# Interface mutations in a minibinder against a Myb/SANT-like protein

The target was a Myb/SANT-like domain-containing protein from Antrodiella citrinella.

Target sequence: MVNTAPSVHIDAFFARHASFNYDPTQPIMQEFRRMTAGWGQKRRQKQMWNLRDAIAEQFNAYYGVDVNSDRAWREICAVLQIYPVPESMTKRKKAVKRLHVNIYDYIEAKRLGEPVKKFKSVGALAGYSYAEEKIFPLAHAKAGGLLKYLLKELSAHTYRSY

Starting binder: DADELYFEVDEFQNAKEEAMQKEEPSLKELIELLKKAIELIKKVLEMLEKNKDGDEEEIENLIAILKALKKQSKNLKKAIKEKKKEEKQ

Computed backbone of the complex, before any changes:
Amino acid sequence: MVNTAPSVHIDAFFARHASFNYDPTQPIMQEFRRMTAGWGQKRRQKQMWNLRDAIAEQFNAYYGVDVNSDRAWREICAVLQIYPVPESMTKRKKAVKRLHVNIYDYIEAKRLGEPVKKFKSVGALAGYSYAEEKIFPLAHAKAGGLLKYLLKELSAHTYRSY
Amino acid sequence: DADELYFEVDEFQNAKEEAMQKEEPSLKELIELLKKAIELIKKVLEMLEKNKDGDEEEIENLIAILKALKKQSKNLKKAIKEKKKEEKQ
Repeated sequence: MVNTAPSVHIDAFFARHASFNYDPTQPIMQEFRRMTAGWGQKRRQKQMWNLRDAIAEQFNAYYGVDVNSDRAWREICAVLQIYPVPESMTKRKKAVKRLHVNIYDYIEAKRLGEPVKKFKSVGALAGYSYAEEKIFPLAHAKAGGLLKYLLKELSAHTYRSY
Repeated sequence: DADELYFEVDEFQNAKEEAMQKEEPSLKELIELLKKAIELIKKVLEMLEKNKDGDEEEIENLIAILKALKKQSKNLKKAIKEKKKEEKQ
């Protein structure tokens, strides 16, 4: 248990597909691709949307929705291997802004206790994200202010908006 | 600027997925999205041409983005055709 966390919402997504023998120890997108092999495009797109909703629910279960939660930001810094964890919220947000990390990989790092992959540039992150089909639209953040903030900062700052 | 392109592509993805979530996106929304997708495809192709002697990794990244945009453009064209058919009925 030391390096893993329960992923009830992601597990429930896969469990709704009774004919699929889900392996919760494997990466989410690996299992999604295995499950959806041979599916038509419309069915697969619908279930990709549902998977993203489950990932958003899982994120909110881990961290809550409060963009100002001191505890949540300390934990996020730890998963992102930002050491030492900055003293102030402003410094924590600034440190996260400088990283190039895919949100799917972030969730995997928390869920499975694996190191988070950091990219050397916004271009590398973008190319990886599209090649691996790891795009996470803001619409899935719903009422999750913390997740929405991270998606905006990871997109805006890993892709630069300045 | 490559960073600006990557940001524009991300903003397009957010807009497209939000529109598709609505169940019934308007014809106007679909056409605007297609115009943006075509604009971005052109920008990616221009960036690829400028970087034809450049870093193999950056070229590979741009190609991945291009493939995704072309697929999305095809899906938008199909959605527009279906929406126009529905409005004539």

All structures were computer models, and the effects on binding were predicted from them rather than measured.

## Asparagine in place of Asp3, alanine in place of Val9, serine in place of Asp10, phenylalanine in place of Glu17

In the binder's first helix, Asp3 grazed target Val122 and Tyr159, Val9 met target Tyr130, and Asp10 met target Tyr159. Glu17 lay against target Trp49 and Pro137 and formed a salt bridge with Arg52. The mutations likely disfavored complex formation strongly, and the starting design remained the running best. No reliable pose emerged, although phenylalanine could not have preserved the salt bridge.

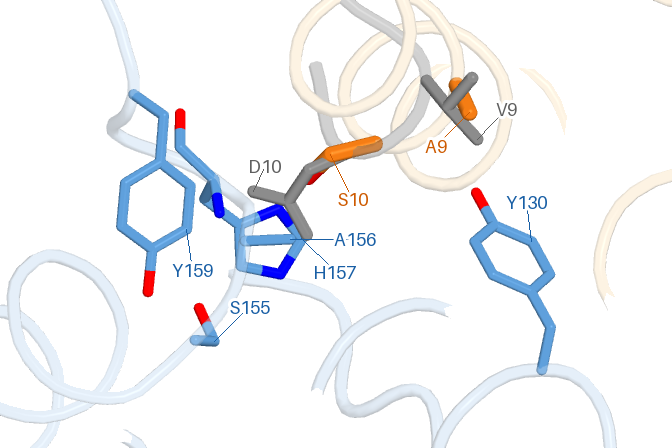
Binder Ser10 and Ala9 near target Tyr130 and Tyr159, with old side chains gray, new ones orange and target residues blue. Throughout, dashed lines are the polar contacts of just the one model drawn; a bond that most other predictions lack is treated as absent in the text.

## Tyrosine in place of Phe7, proline in place of Asn14, isoleucine in place of Glu18, leucine in place of Ala68

Binder Phe7 brushed target Ala156 and Arg160, Asn14 hydrogen-bonded to the backbone of target Leu138, and Glu18 touched target Ala139. Ala68, in the binder's third helix, met target Tyr130. Against the running best, this variant was predicted to be a far poorer binder. Its placement was uncertain; proline may have distorted the first helix.

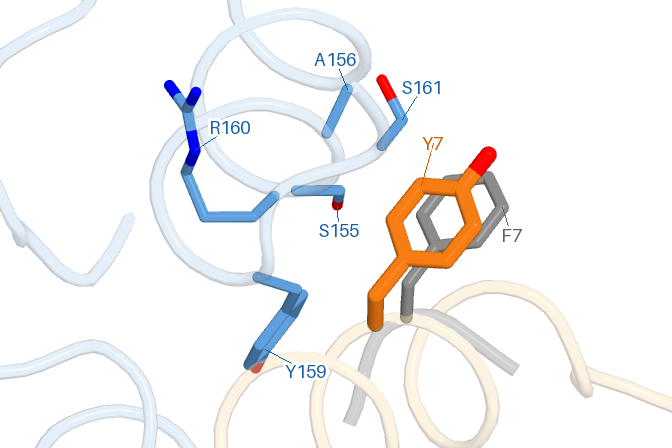
Binder Tyr7, overlaid on the earlier pose, near target Ala156 and Arg160.

## Lysine in place of Tyr6, tryptophan in place of Val9

Binder Tyr6 covered target Val122, Gly123 and Ala126, while Val9 adjoined target Tyr130. Predicted binding was greatly diminished, with no dependable pose. Lysine probably suited that nonpolar patch poorly, and tryptophan may have been too bulky.

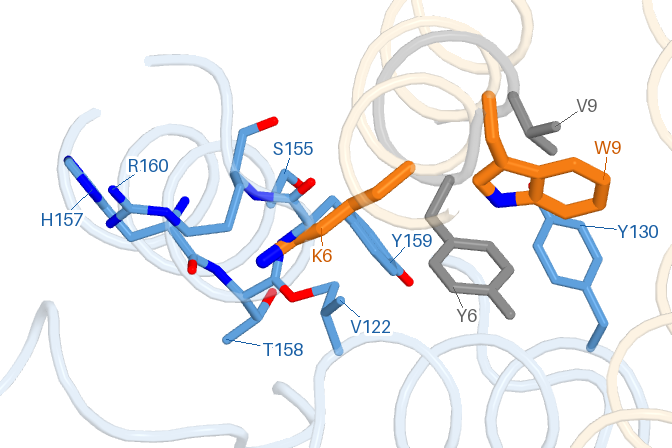
Binder Lys6 and Trp9, overlaid on the earlier pose, near target Val122 and Tyr130.

## Alanine in place of Phe7, valine in place of Glu18, aspartate in place of Glu57, arginine in place of Ala68

Binder Phe7, Glu18 and Ala68 bordered target Arg160, Ala139 and Tyr130, respectively, and third-helix Glu57 paired with target Lys120. With these mutations, the modelled hold on the target loosened sharply. No trustworthy pose was available to explain the loss.

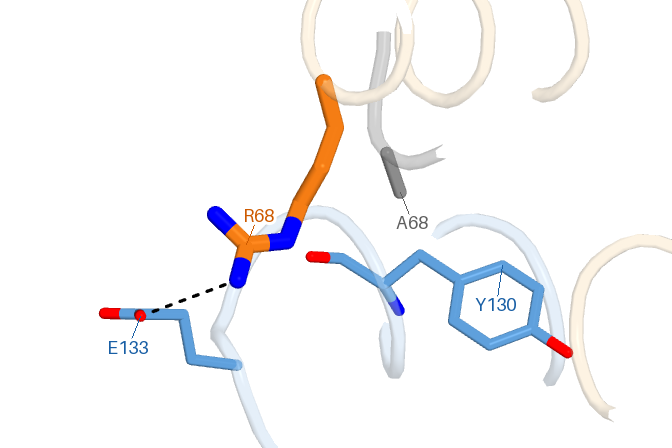
Binder Arg68 with target Tyr130 and Glu133.

## Methionine in place of Phe7, arginine in place of Glu18, leucine in place of Ala64, methionine in place of Ile65

Binder Phe7 and Glu18 lay beside target Arg160 and Ala139, while third-helix Ala64 and Ile65 met target Ala131 and Tyr130. The combination likely weighed heavily against complex formation. The binder could not be placed reliably, perhaps because leucine crowded a spot fitted to alanine.

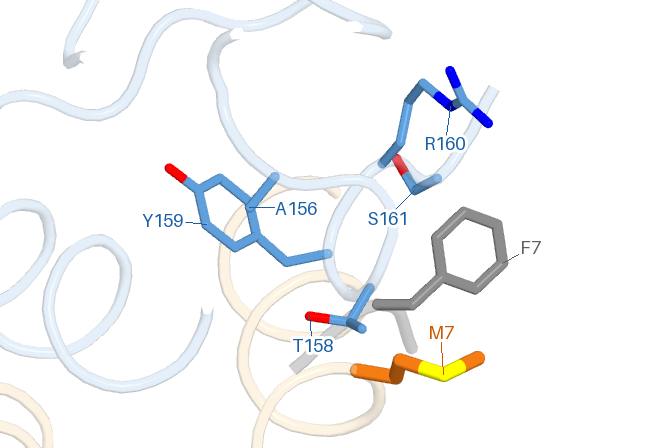
Binder Met7 near target Tyr159 and Arg160.

## Glutamate in place of Asp3, threonine in place of Tyr6

Binder Asp3 skimmed target Val122 and Tyr159, and Tyr6 rested on the target helix from Val122 to Ala126. The variant was predicted to bind much more poorly than the running best and had no credible pose. As the longer glutamate kept the charge, losing the ring at position 6 seemed the likelier cause.

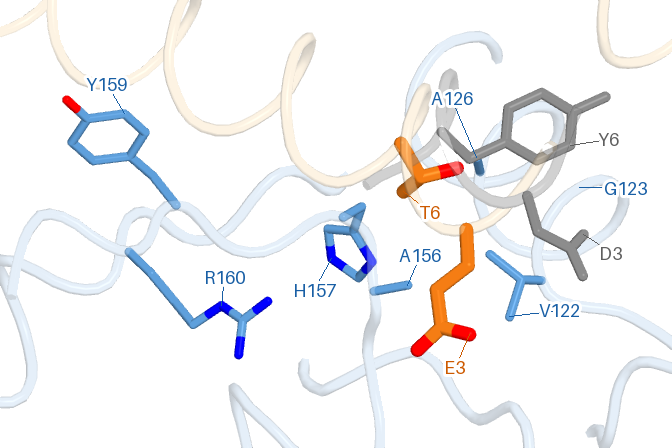
Binder Thr6 and Glu3 near target Val122, Gly123 and Ala126.

## Methionine in place of Phe7, tryptophan in place of Glu57, glutamine in place of Asn61, leucine in place of Ile65

Binder Phe7 grazed target Arg160, Glu57 paired with target Lys120, and Ile65 met target Tyr130. Third-helix Asn61 sat on target Gly123 and Gly127, hydrogen-bonding to the Gly123 backbone. Computed binding fell steeply, and the pose was unresolved. Losing the salt bridge or lengthening the amide beside the glycines could have contributed.

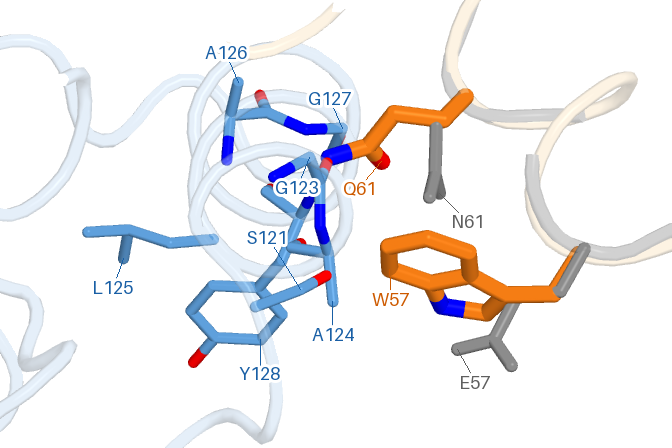
Binder Gln61 and Trp57, overlaid on the earlier pose, near target Gly123 and Gly127.

## Leucine in place of Gln13, leucine in place of Asn14, tryptophan in place of Gln21, phenylalanine in place of Ala68

In the first helix, binder Gln13 touched target Tyr130 and Ile135, Asn14 bonded to target Leu138, and Gln21 met target Trp49. Binder Ala68 also faced target Tyr130. The predicted hold loosened, and no firm pose was found. The hydrophobic replacements may have cost polar contacts, notably the backbone hydrogen bond from position 14.

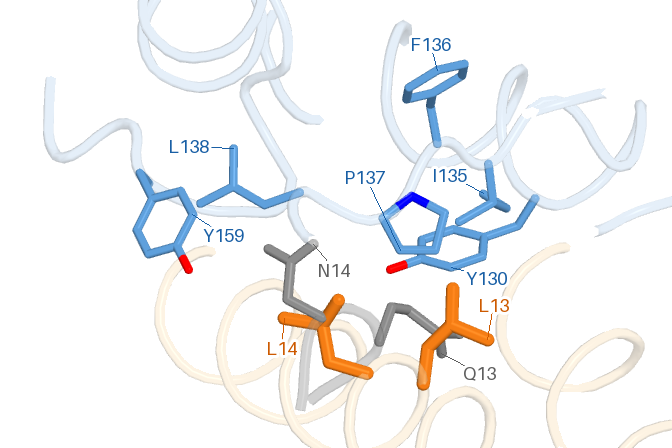
Binder Leu14 and Leu13 near target Tyr130, Ile135 and Leu138.

## Glutamate in place of Asn14, asparagine in place of Gln21

Binder Asn14 hydrogen-bonded to the target Leu138 backbone, and Gln21 leaned on target Trp49. The pair likely favored complex formation strongly, and this variant became the running best. Glu14 packed against target Pro137 and Leu138 and bonded to the backbone of both Leu138 and Ala139, while Asn21 retained target Trp49. A longer side chain accepting hydrogen bonds from the loop's amides plausibly explained the gain, although neither mutation was tested alone.

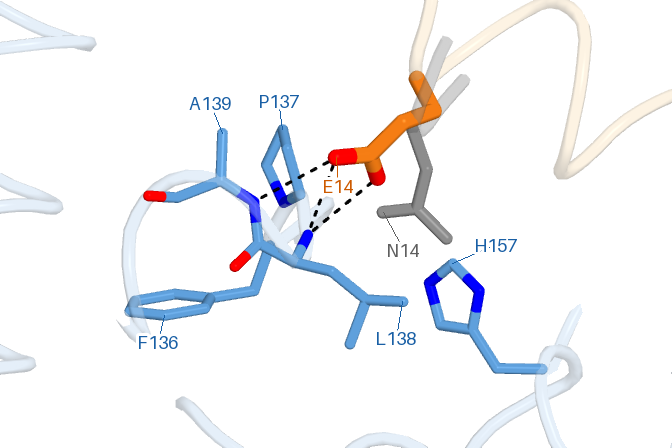
Binder Glu14 with target Pro137, Leu138 and Ala139.

## Tryptophan in place of Phe7, isoleucine in place of Glu11, glutamine in place of Glu17, asparagine in place of Ala64

Binder Phe7 brushed target Tyr159 and Arg160, and first-helix Glu11 had no persistent partner. Binder Glu17 engaged target Arg52 and Pro137, and Ala64 now faced target Gly127. This variant was predicted to be far weaker than the running best. Its pose was unreliable, but neutral glutamine would have forfeited the Arg52 salt bridge.

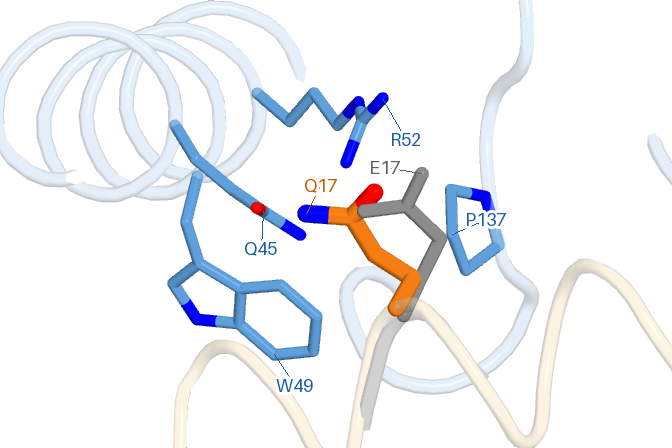
Binder Gln17, overlaid on the earlier pose, near target Arg52 and Pro137.

## Tyrosine in place of Phe7, histidine in place of Glu14

Binder Phe7 lightly touched target Tyr159 and Arg160, while Glu14 held the backbone of target Leu138 and Ala139. Predicted binding was greatly reduced. Tyr7 hydrogen-bonded to target Arg160 and binder Asn61 gained target Ala124, but His14 only grazed the target and binder Glu18 lost target Ala139. The lost backbone bonds apparently outweighed the additions.

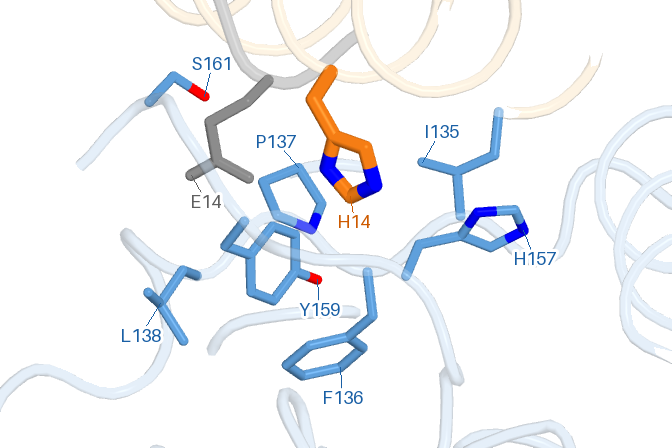
Binder His14 near target Ile135, Phe136 and Pro137.

## Tryptophan in place of Val9, alanine in place of Glu14, serine in place of Asn61, leucine in place of Ala64

Binder Val9 met target Tyr130, Glu14 gripped the target Leu138 loop, Asn61 covered target Gly123 and Gly127, and Ala64 adjoined target Gly127. The modelled hold slackened greatly, leaving no convincing pose. Alanine could not reproduce glutamate's hydrogen bonds, and the bulkier residues may have added crowding.

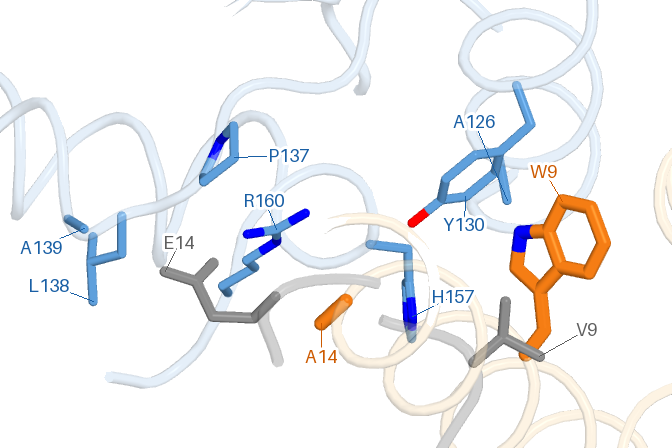
Binder Ala14 and Trp9 near target Tyr130, Leu138 and Ala139.

## Serine in place of Asp10, aspartate in place of Glu23

Binder Asp10 now hydrogen-bonded to target His157, whereas Glu23, in a binder loop, made no lasting contact. The mutations likely favored complex formation, and both were carried forward. Ser10 touched target His157 without the hydrogen bond, and Asp23 still had no steady partner, so the contacts did not explain the gain.

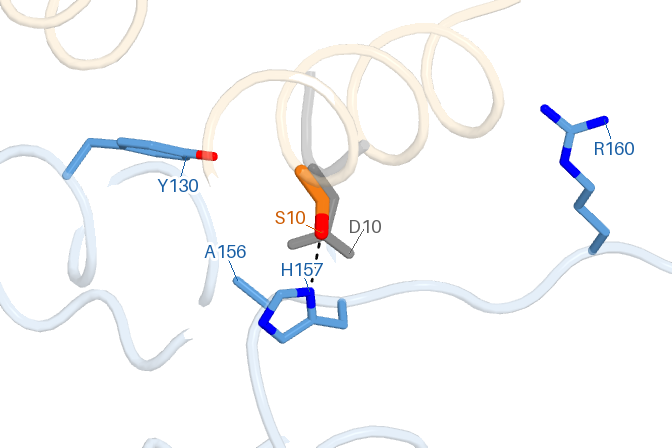
Binder Ser10 near target His157.

## Glutamine in place of Phe7, aspartate in place of Glu17

Binder Phe7 now packed against target Tyr159 and Arg160, and Glu17 engaged target Trp49, Pro137 and Arg52. Against the running best, the variant was predicted to be a much poorer binder. Gln7 merely grazed target Tyr159, while Asp17 kept all three partners, including the salt bridge. Lost ring packing or strain from the shorter acid may have been responsible.

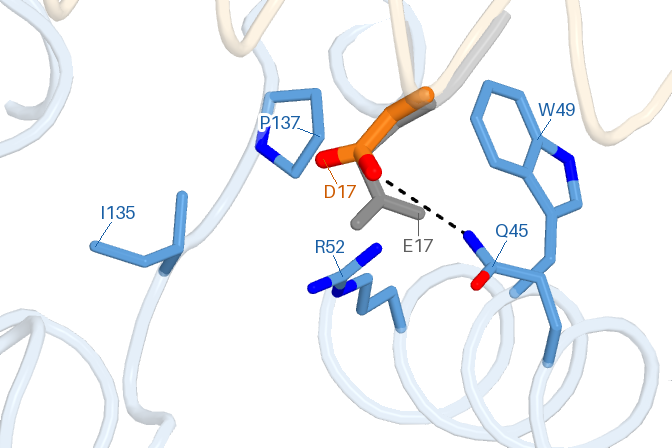
Binder Asp17 with target Trp49, Arg52 and Pro137.

## Glutamate in place of Asn61, glutamate in place of Ala68

Binder Asn61 bonded to the target Gly123 backbone, and Ala68 met target Tyr130. Computed binding dropped sharply, and the binder's position was uncertain. Both mutations put charge against uncharged surface, and glutamate could not donate a hydrogen bond as asparagine can.

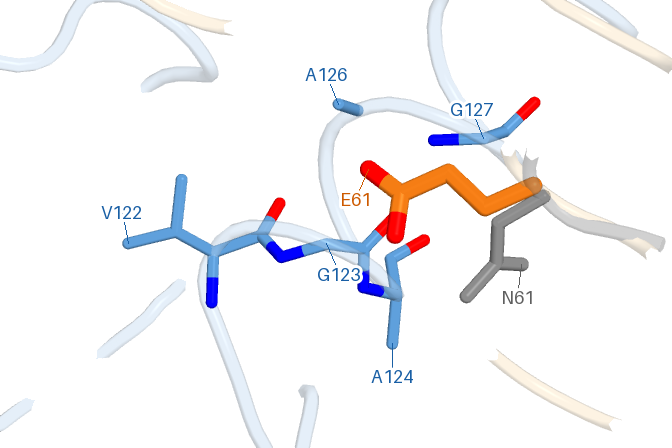
Binder Glu61, overlaid on the earlier pose, near target Gly123 and Gly127.

## Histidine in place of Phe7, isoleucine in place of Glu18, tyrosine in place of Ala68, phenylalanine in place of Asn75

Binder Phe7 contacted target Tyr159 and Arg160, Glu18 target Ala139, Ala68 target Tyr130, and third-helix Asn75 target Gln41. The predicted hold tightened, and all four mutations were kept. His7 retained target Tyr159, Ile18 added target Trp49, Tyr68 lay against target Tyr130, and Phe75 spanned target Gln41 and Gln45. Binder Lys16 also gained a hydrogen bond to target Gln45. Broader packing probably helped, though no mutation could be credited individually.

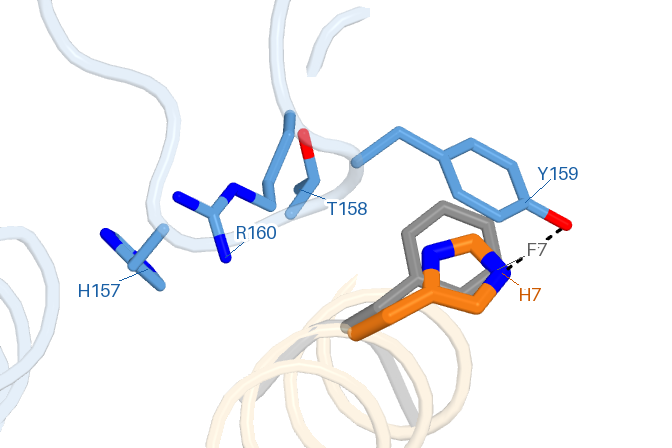
Binder His7 near target Tyr159 and Arg160.

## The overall best design

The last variant was the best overall, with a confidently modelled interface and much stronger predicted binding than the starting design.

Final binder: DADELYHEVSEFQEAKEIAMNKDEPSLKELIELLKKAIELIKKVLEMLEKNKDGDEEEIENLIAILKYLKKQSKFLKKAIKEKKKEEKQ

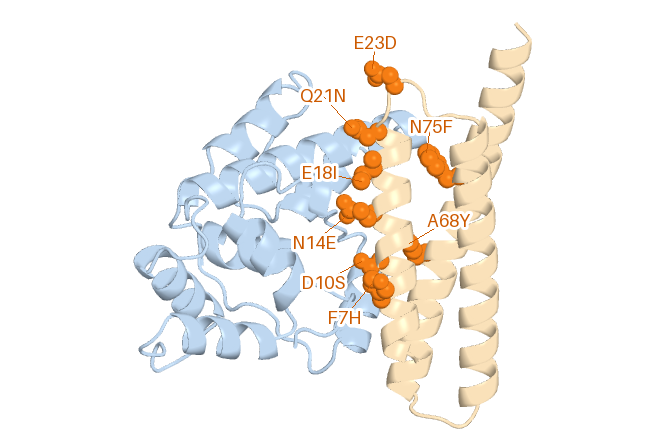
The final complex, with the target pale blue, the binder pale orange and side chains differing from the start as orange spheres.

## What the predictions favored

The predictions favored an interface carried by the binder's first and third helices. Glutamate suited position 14, facing the backbone of target Leu138 and Ala139, and position 17, paired with target Arg52. Binder Tyr6, Asn61 and a small residue at 64 fitted the flat target surface from Val122 to Gly127, beside the salt bridge from binder Glu57 to target Lys120. Binder Val9, Gln13, Ile65 and Tyr68 surrounded target Tyr130. At the edges, the preferred binder had a ring at 7, serine at 10, isoleucine at 18, asparagine at 21 and phenylalanine at 75.

The predictions argued against replacing binder Tyr6, Glu14, Glu17 or Asn61, enlarging positions 9 or 64, and putting charge at 68. All mutations were tested in groups, so these preferences remained inferences: Ser10 and Ile18 each appeared in both a weaker and a stronger predicted binder.